Side-chain preferences in a minibinder against UPF0250 protein CKO_02527

The binder covered a surface of the gammaproteobacterial UPF0250 protein CKO_02527 that was built mainly from β-strands, with helices and loops alongside. Methionine, leucine and tyrosine side chains offered nonpolar contacts there, while lysines and exposed backbone offered polar ones.

Target sequence: MKTKLNELLEFPTPFTYKVMGQALPELVDQVVEVVQRHAPGDYSPTVKPSSKGNYHSVSITINATHIEQVETLYEELGNIDIVRMVL

Starting sequence of the 93-residue helical minibinder: MFNLVLRVFKEMGIKASSQKKEQVASRVIIRAEKLVDPNLSEKTKRRLILKKMKDNLRLTALNAEDVFGVKVPKSVDEFIKIVDRIMNEAINQ

Here is the predicted structure of the unmutated complex.
């Protein structure tokens, strides 16, 4: 799935994903595992609970190098079973 | 659909940049479209996409300060009422 992000981004650039998933202990590790496959690095993601739901928001920032990396990560993060939405 | 989501964010009073609001709106819509069977009639697809957009916007509202990176002017309960009102109106048309 293509977006207008290629028109808006100048690479390399910090790019932050907000990964919203079920509040389970494996969420952060699964997010990091996916990110490591496409953007190897040292990550210290932050996790915030939702105000009223059983969801956590995991924030992870990569140094994005090209648009295909960004789009692949949206797809693969969204394919994690316990992830509801990636923003 | 894009302008509908931007209207939701405007009524919520979100003060993030236009670029940030457009990015979030695109992701809400793209996720909703991905979850709907493409072989359904256009009317049925529209209705189901709008329903999934409402769910996605409720989740966005629960995390609004984190998602947009700004302080927000209203409570989560007020945000949910705005989402429900605007999206239910669109769904029922």
């Amino acid at each position: 799935m293509k977006t207008k992000l290629n028109e808006l981004l100048e690479f390399p650039t910090p790019f932050t994903y907000k990964v919203m998933g079920q509040a389970l202990p494996e969420l952060v590790d699964q997010v990091v595992e996916v990110v490591q496959r496409h953007a190897p690095g040292d990550y210290s993601p932050t996790v915030k609970p939702s105000s009223k739901g059983n969801y956590h928001s995991v924030s992870i920032t990569i140094n994005a190098t090209h648009i295909e990396q960004v789009e692949t990560l949206y797809e693969e993060l969204g394919n994690i079973d316990i992830v509801r939405m990636v923003l | 659909m894009f302008n509908l989501v931007l209207r939701v964010f405007k009524e919520m009073g979100i003060k993030a940049s236009s670029q940030k609001k457009e990015q979030v709106a695109s992701r809400v819509i793209i996720r909703a479209e991905k979850l709907v069977d493409p072989n359904l009639s256009e009317k049925t697809k529209r209705r189901l996409i709008l329903k999934k957009m409402k769910d996605n916007l409720r989740l966005t509202a629960l995390n609004a300060e984190d998602v947009f990176g700004v302080k927000v002017p209203k409570s989560v309960d007020e945000f949910i009422k705005i989402v429900d009102r605007i999206m239910n109106e669109a769904i029922n048309q």

In the starting design, the binder's second helix lay against target Tyr74 and the C-terminal strand ending at Leu87. Its third helix crossed target Met20 and Met85, and its fourth reached target Ser51 and Lys52. All structures and outcomes here were computed rather than measured, and real binding may differ.

Round 1. The V67M mutation lengthened binder Val67, which rested against target Met20 and Leu87. On this prediction, it would make binding much weaker, and the starting design was kept. The variant could not be placed reliably on the target, so crowding by the longer side chain was only a possible explanation.

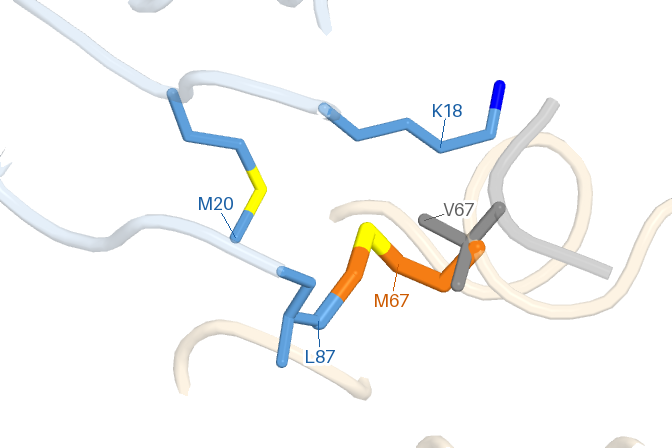
V67M with target Lys18, Met20 and Leu87, showing the old side chain in gray, the new one in orange and target residues in blue. Throughout, dashed lines are the polar contacts of just the one model drawn; some don't hold up in repeat predictions, and the text doesn't count them.

Round 2. L62V shortened binder Leu62, which touched target Ser50 and Lys52 and hydrogen-bonded through its backbone to Ser51. Set against the best design so far, the variant was inferior in predicted binding. Valine kept Lys52 and one bond to Ser51, but lost Ser50 and the backbone-to-backbone bond. A shorter, β-branched residue probably fitted this edge less well.

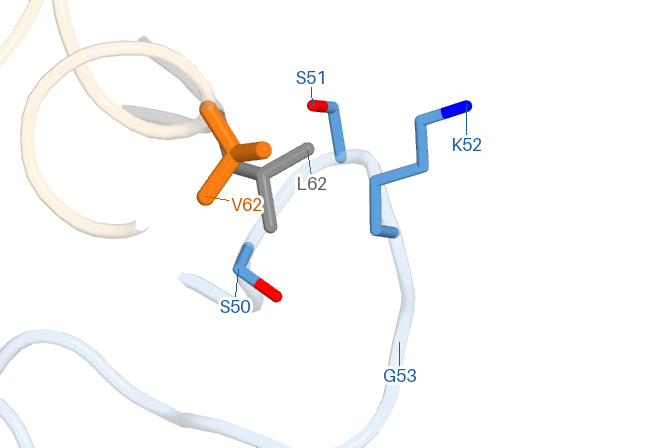
L62V with target Ser50, Ser51, Lys52 and Gly53.

Round 3. D55Y placed an aromatic ring at binder Asp55, which only grazed target Arg84. In the modelled complex, the variant bound far less favorably than the best design so far. No dependable arrangement emerged, so contacts could not show whether added bulk or the loss of negative charge near the arginine was responsible.

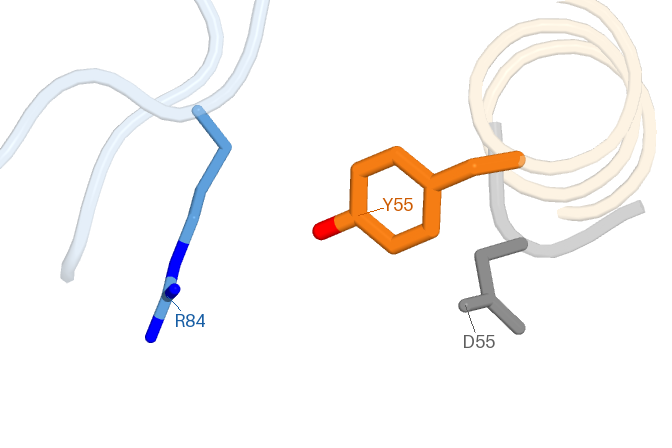
D55Y beside target Arg84.

Round 4. Q23H replaced binder Gln23, in marginal contact with target Tyr74 and Leu87. Given this mutation, the model expected improved binding, and it was carried forward. Histidine touched the same pair just as lightly, leaving the gain without a clear local explanation. Among several shifts elsewhere, binder Arg27 acquired a hydrogen bond to the backbone of target Val86, suggesting that the second helix had settled differently.

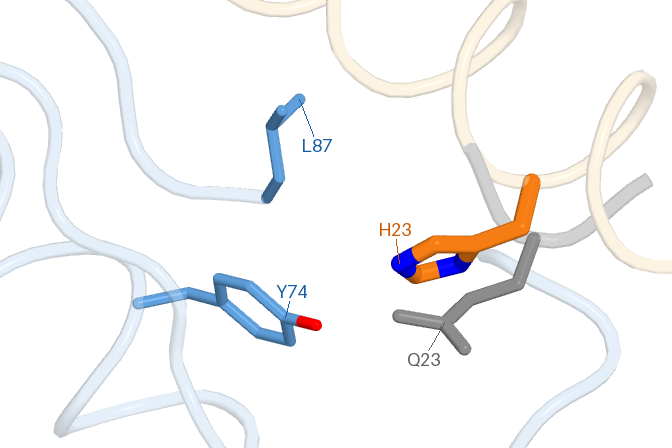
Q23H with target Tyr74 and Leu87.

Round 5. R27Q altered binder Arg27, which lay along target Tyr74 and Leu87 and bonded to the Val86 backbone. Against the best design so far, it likely lost on predicted binding, and by a wide margin. Glutamine preserved the packing but not the hydrogen bond, perhaps for lack of reach. Binder Arg31 also lost its bond to the backbone of target Val83.

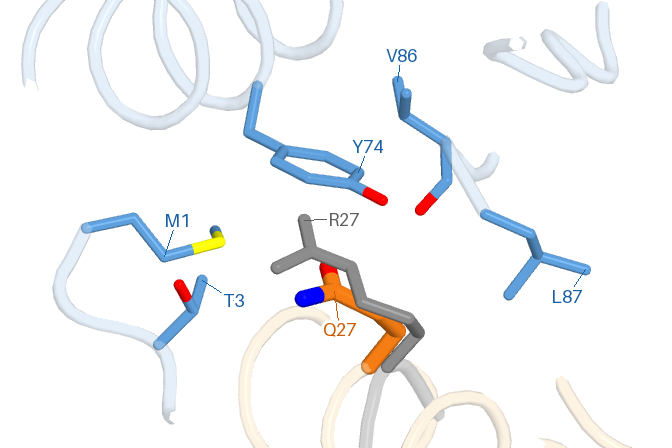
R27Q with target Met1, Thr3, Tyr74, Val86 and Leu87.

Round 6. R31Q changed binder Arg31, which hydrogen-bonded to the target backbone at Gly78, Val83 and Arg84 and touched Gly78 and Met85. The prediction was that binding would be stronger, and the mutation joined Q23H. Glutamine gave up those bonds, packed against target Met85 and Val86, and bonded to the Val86 backbone. A compact, neutral side chain may have suited this strand better, although contacts also shifted elsewhere.

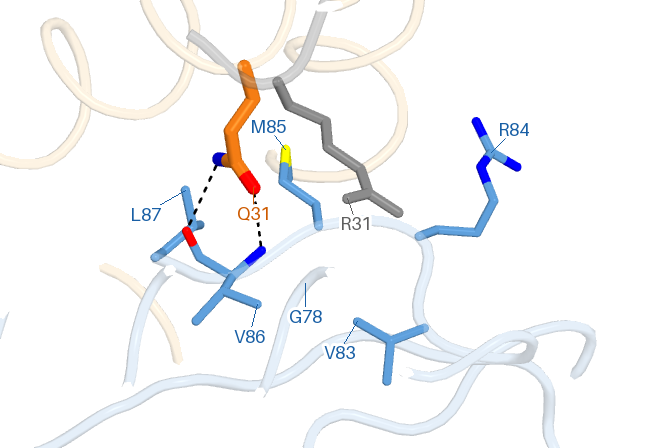
R31Q with target Gly78 and Val83 through Leu87.

Round 7. N63F substituted a ring for binder Asn63, which touched target Ser50 and bonded to the Pro49 backbone. Compared with the best design so far, the variant had superior computed binding, and N63F was retained with Q23H and R31Q. Phenylalanine contacted target Met20, Pro49, Ser50, Tyr55, His56 and Ser57. Covering this broad patch of sheet plausibly outweighed the loss of hydrogen bonding.

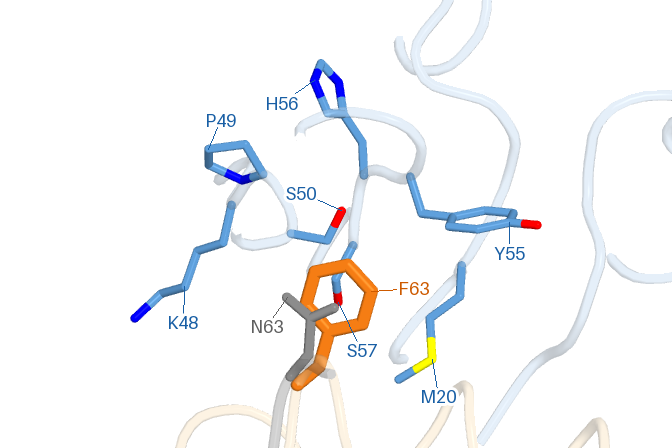
N63F with target Met20, Lys48, Pro49, Ser50, Tyr55, His56 and Ser57.

Round 8. L59P replaced binder Leu59, seated among target Met20, Tyr55, Arg84 and Met85. In simulations of the complex, the variant bound much less favorably than the best design so far. Proline reached only Arg84. Besides surrendering the nonpolar packing, it probably strained the third helix, since proline lacks the amide hydrogen needed for helical hydrogen bonding.

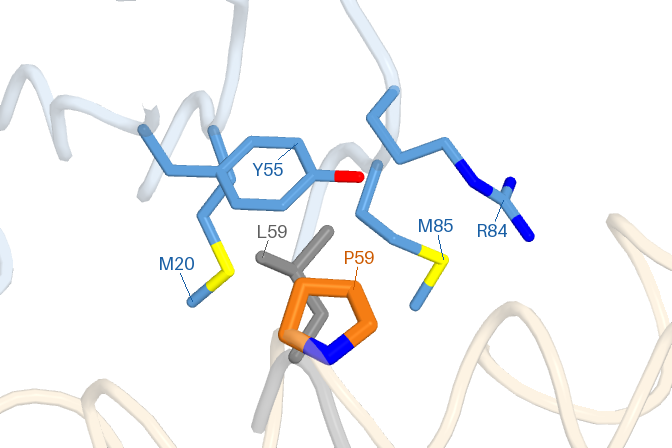
L59P with target Met20, Tyr55, Arg84 and Met85.

Round 9. V28W enlarged binder Val28, which only brushed target Leu87. With this mutation, the model expected greatly diminished binding. Tryptophan reached target Met85, and binder Val67 regained target Met20, so the contacts did not explain the decline. The large ring may have been hard to accommodate between helix and strand.

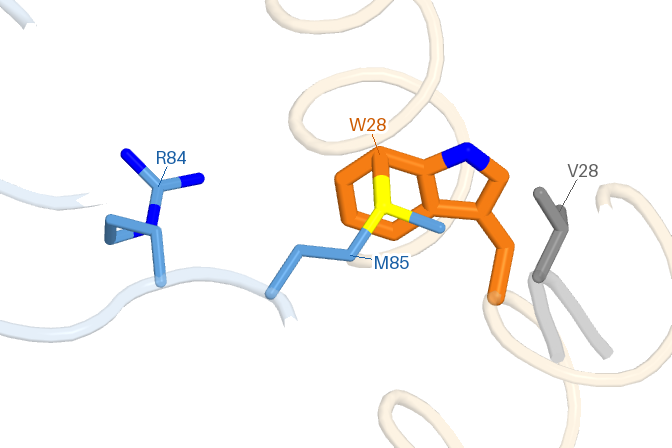
V28W beside target Arg84 and Met85.

Round 10. Q31W exchanged binder Gln31, which touched target Met85 and bonded to the Val86 backbone. The variant likely fell behind the best design so far in predicted binding. Tryptophan kept both interactions and spread onto target Gly78, Arg84 and Val86, but binder Val24 lost target Leu87 and binder Leu62 lost target Tyr55. Its bulk may have shifted the binder at the expense of packing elsewhere.

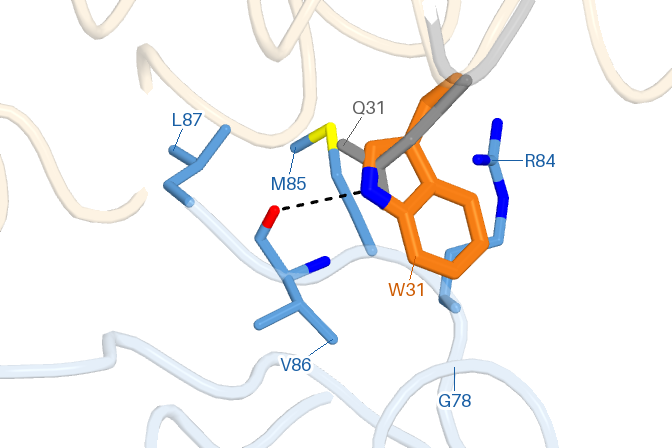
Q31W with target Gly78 and Arg84 through Leu87.

Round 11. R27E reversed the charge of binder Arg27, still lying on target Tyr74 and Leu87 and bonded to the Val86 backbone. On this prediction, the mutation would weaken binding. Glutamate retained only Tyr74. Like glutamine earlier, it lost the backbone bond, which suggested that this position needed a long hydrogen-bond donor.

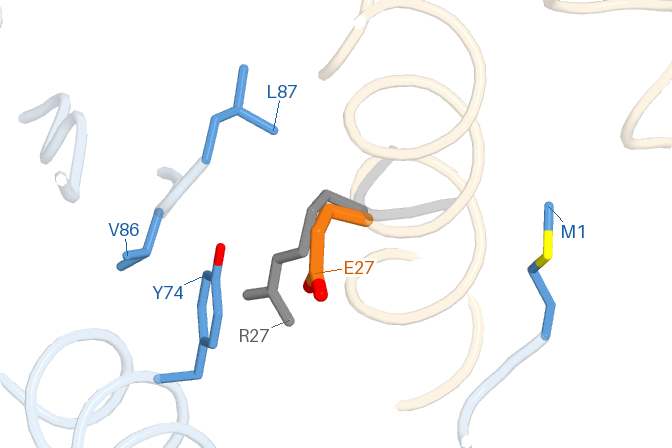
R27E with target Met1, Tyr74, Val86 and Leu87.

Round 12. V24M extended binder Val24, which leaned on target Leu87. When the variant was set against the best design so far, its predicted binding was about the same, and it was not adopted. Methionine also contacted Leu87, apparently doing the same nonpolar job as valine.

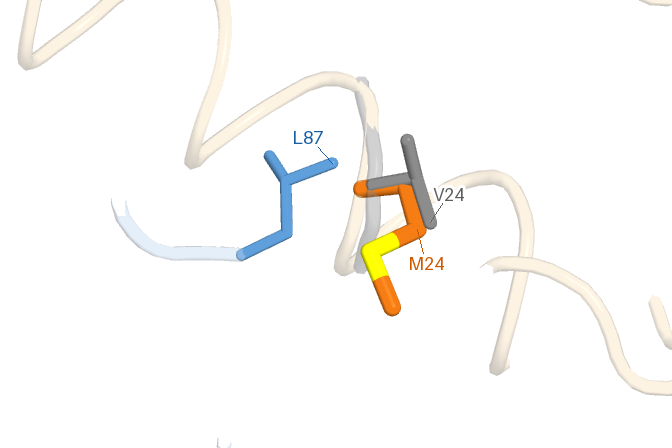
V24M beside target Leu87.

Round 13. N56H replaced binder Asn56, which sat against target Met85. In the simulated complex, the variant bound about as favorably as the best design so far, and asparagine stayed. Histidine kept the Met85 contact with no changes elsewhere, suggesting that either polar side chain could serve.

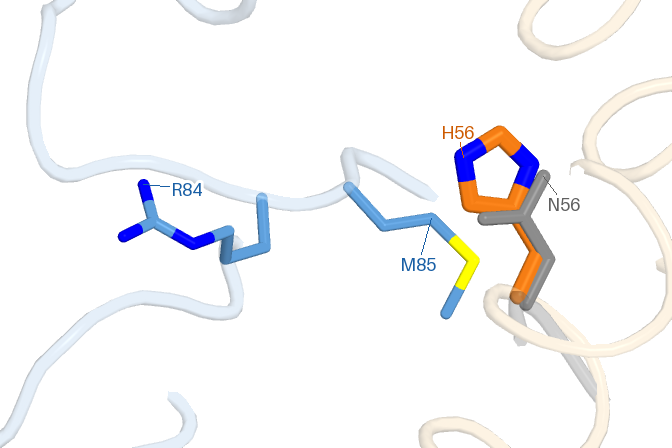
N56H with target Arg84 and Met85.

Round 14. F79K introduced a charge at binder Phe79, a fourth-helix residue without persistent target contact. Given F79K, the model expected essentially unaltered binding, and the mutation was set aside. Lysine likewise stayed clear of the target, which probably explained the tie, although a salt bridge appeared between binder Lys34 and target Glu75.

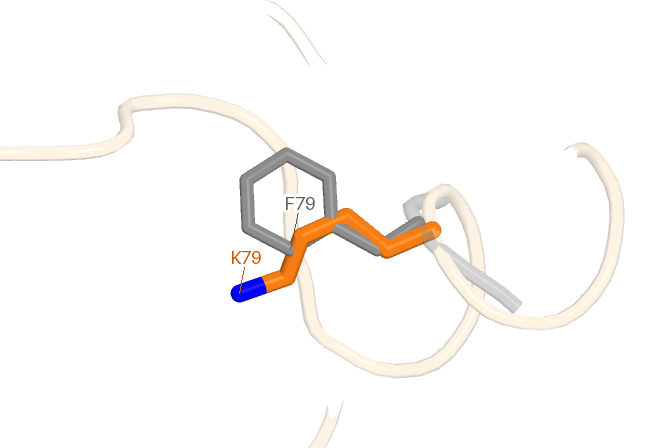
F79K, with no target residue near enough to be drawn.

Round 15. T60M lengthened binder Thr60, which lightly touched target Met85 and Leu87. It likely tied with the best design so far on predicted binding, and threonine remained. Methionine packed against Leu87, so a flexible chain seemed to fit here without offering a net benefit.

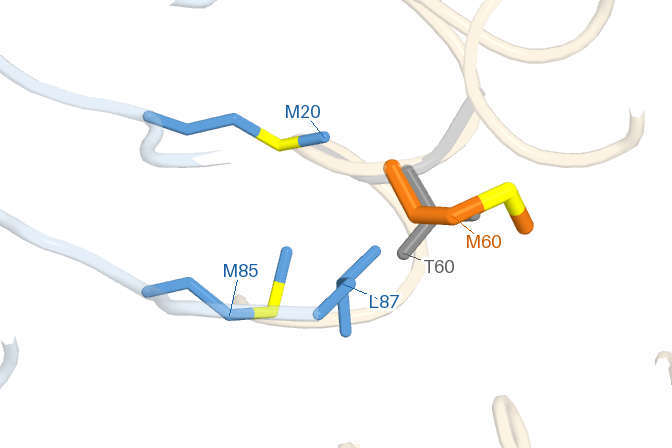
T60M with target Met20, Met85 and Leu87.

Round 16. V67M was applied to the updated binder, whose Val67 now touched only target Leu87. The prediction was for weaker binding. Methionine contacted target Met20, Met85 and Leu87, but the backbone of neighboring binder Asp66 lost its hydrogen bond to target Lys18. Together with the first round, this suggested that extra length here disturbed the seating of the third helix.

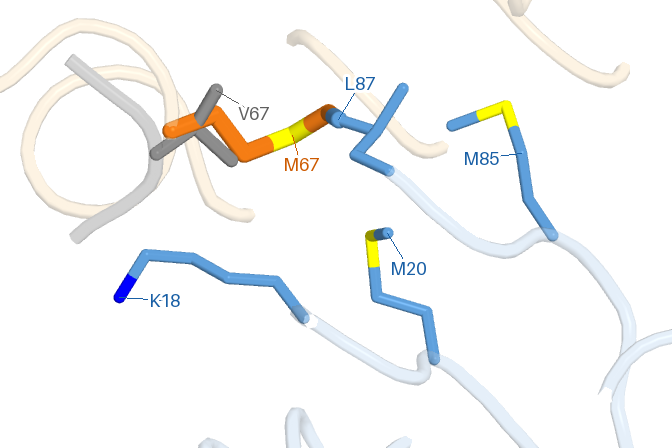
V67M with target Lys18, Met20, Met85 and Leu87.

Round 17. T60Y put a ring in place of binder Thr60, at the fringe of target Met85 and Leu87. Set against the best design so far, the variant was far inferior in computed binding. Tyrosine contacted target Met20 and Met85, while binder Leu59 lost target Met20 and binder Asp66 lost its backbone bond to target Lys18. Unlike flexible methionine, the rigid ring probably competed with Leu59 for space.

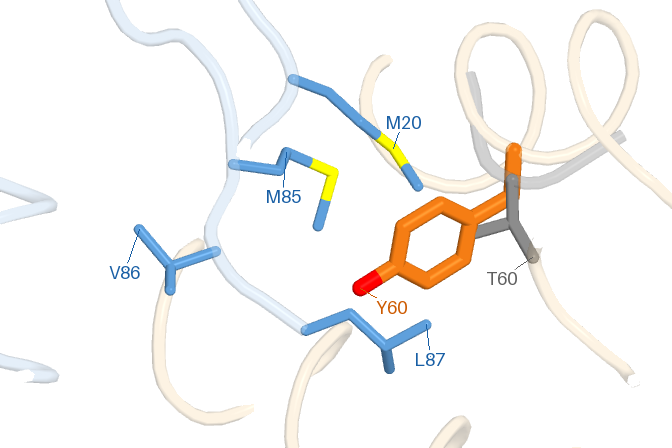
T60Y with target Met20, Met85, Val86 and Leu87.

The best design of the series carried Q23H, R31Q and N63F. It ranked far above the start in predicted binding, and its interface was modelled with confidence.

Final sequence: MFNLVLRVFKEMGIKASSQKKEHVASRVIIQAEKLVDPNLSEKTKRRLILKKMKDNLRLTALFAEDVFGVKVPKSVDEFIKIVDRIMNEAINQ

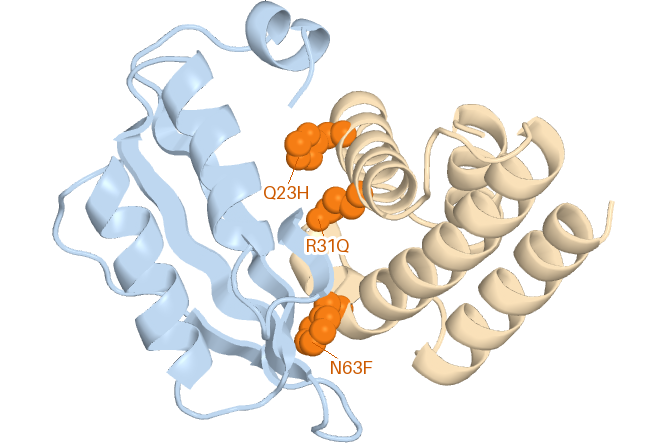
The final complex, with the target in pale blue, the binder in pale orange and side chains that differ from the start as orange spheres.

Overall, the predictions favored a nonpolar center on the binder's third helix: leucine at 59 against target Met20, Tyr55 and Met85, and phenylalanine at 63 across the adjacent sheet, flanked by leucine at 62 and a compact valine at 67. Binder Asp66 paired with target Lys18 and bonded to Ser57, though it was never varied. On the second helix, they favored side chains able to hydrogen-bond to the backbone of target Val86, namely a long arginine at 27 and a smaller, neutral glutamine at 31. Histidine was preferred at 23 and bonded to target Tyr74 in the final model.

Binder positions 24, 56 and 79 tolerated the replacements tried, as 60 tolerated methionine. The predictions argued against proline at 59, shortening Leu62 or Arg27, lengthening Val67, and placing large aromatic rings at 28, 31, 55 or 60. Added bulk often made new contacts with this target, but a large hydrophobic residue improved predicted binding only at position 63.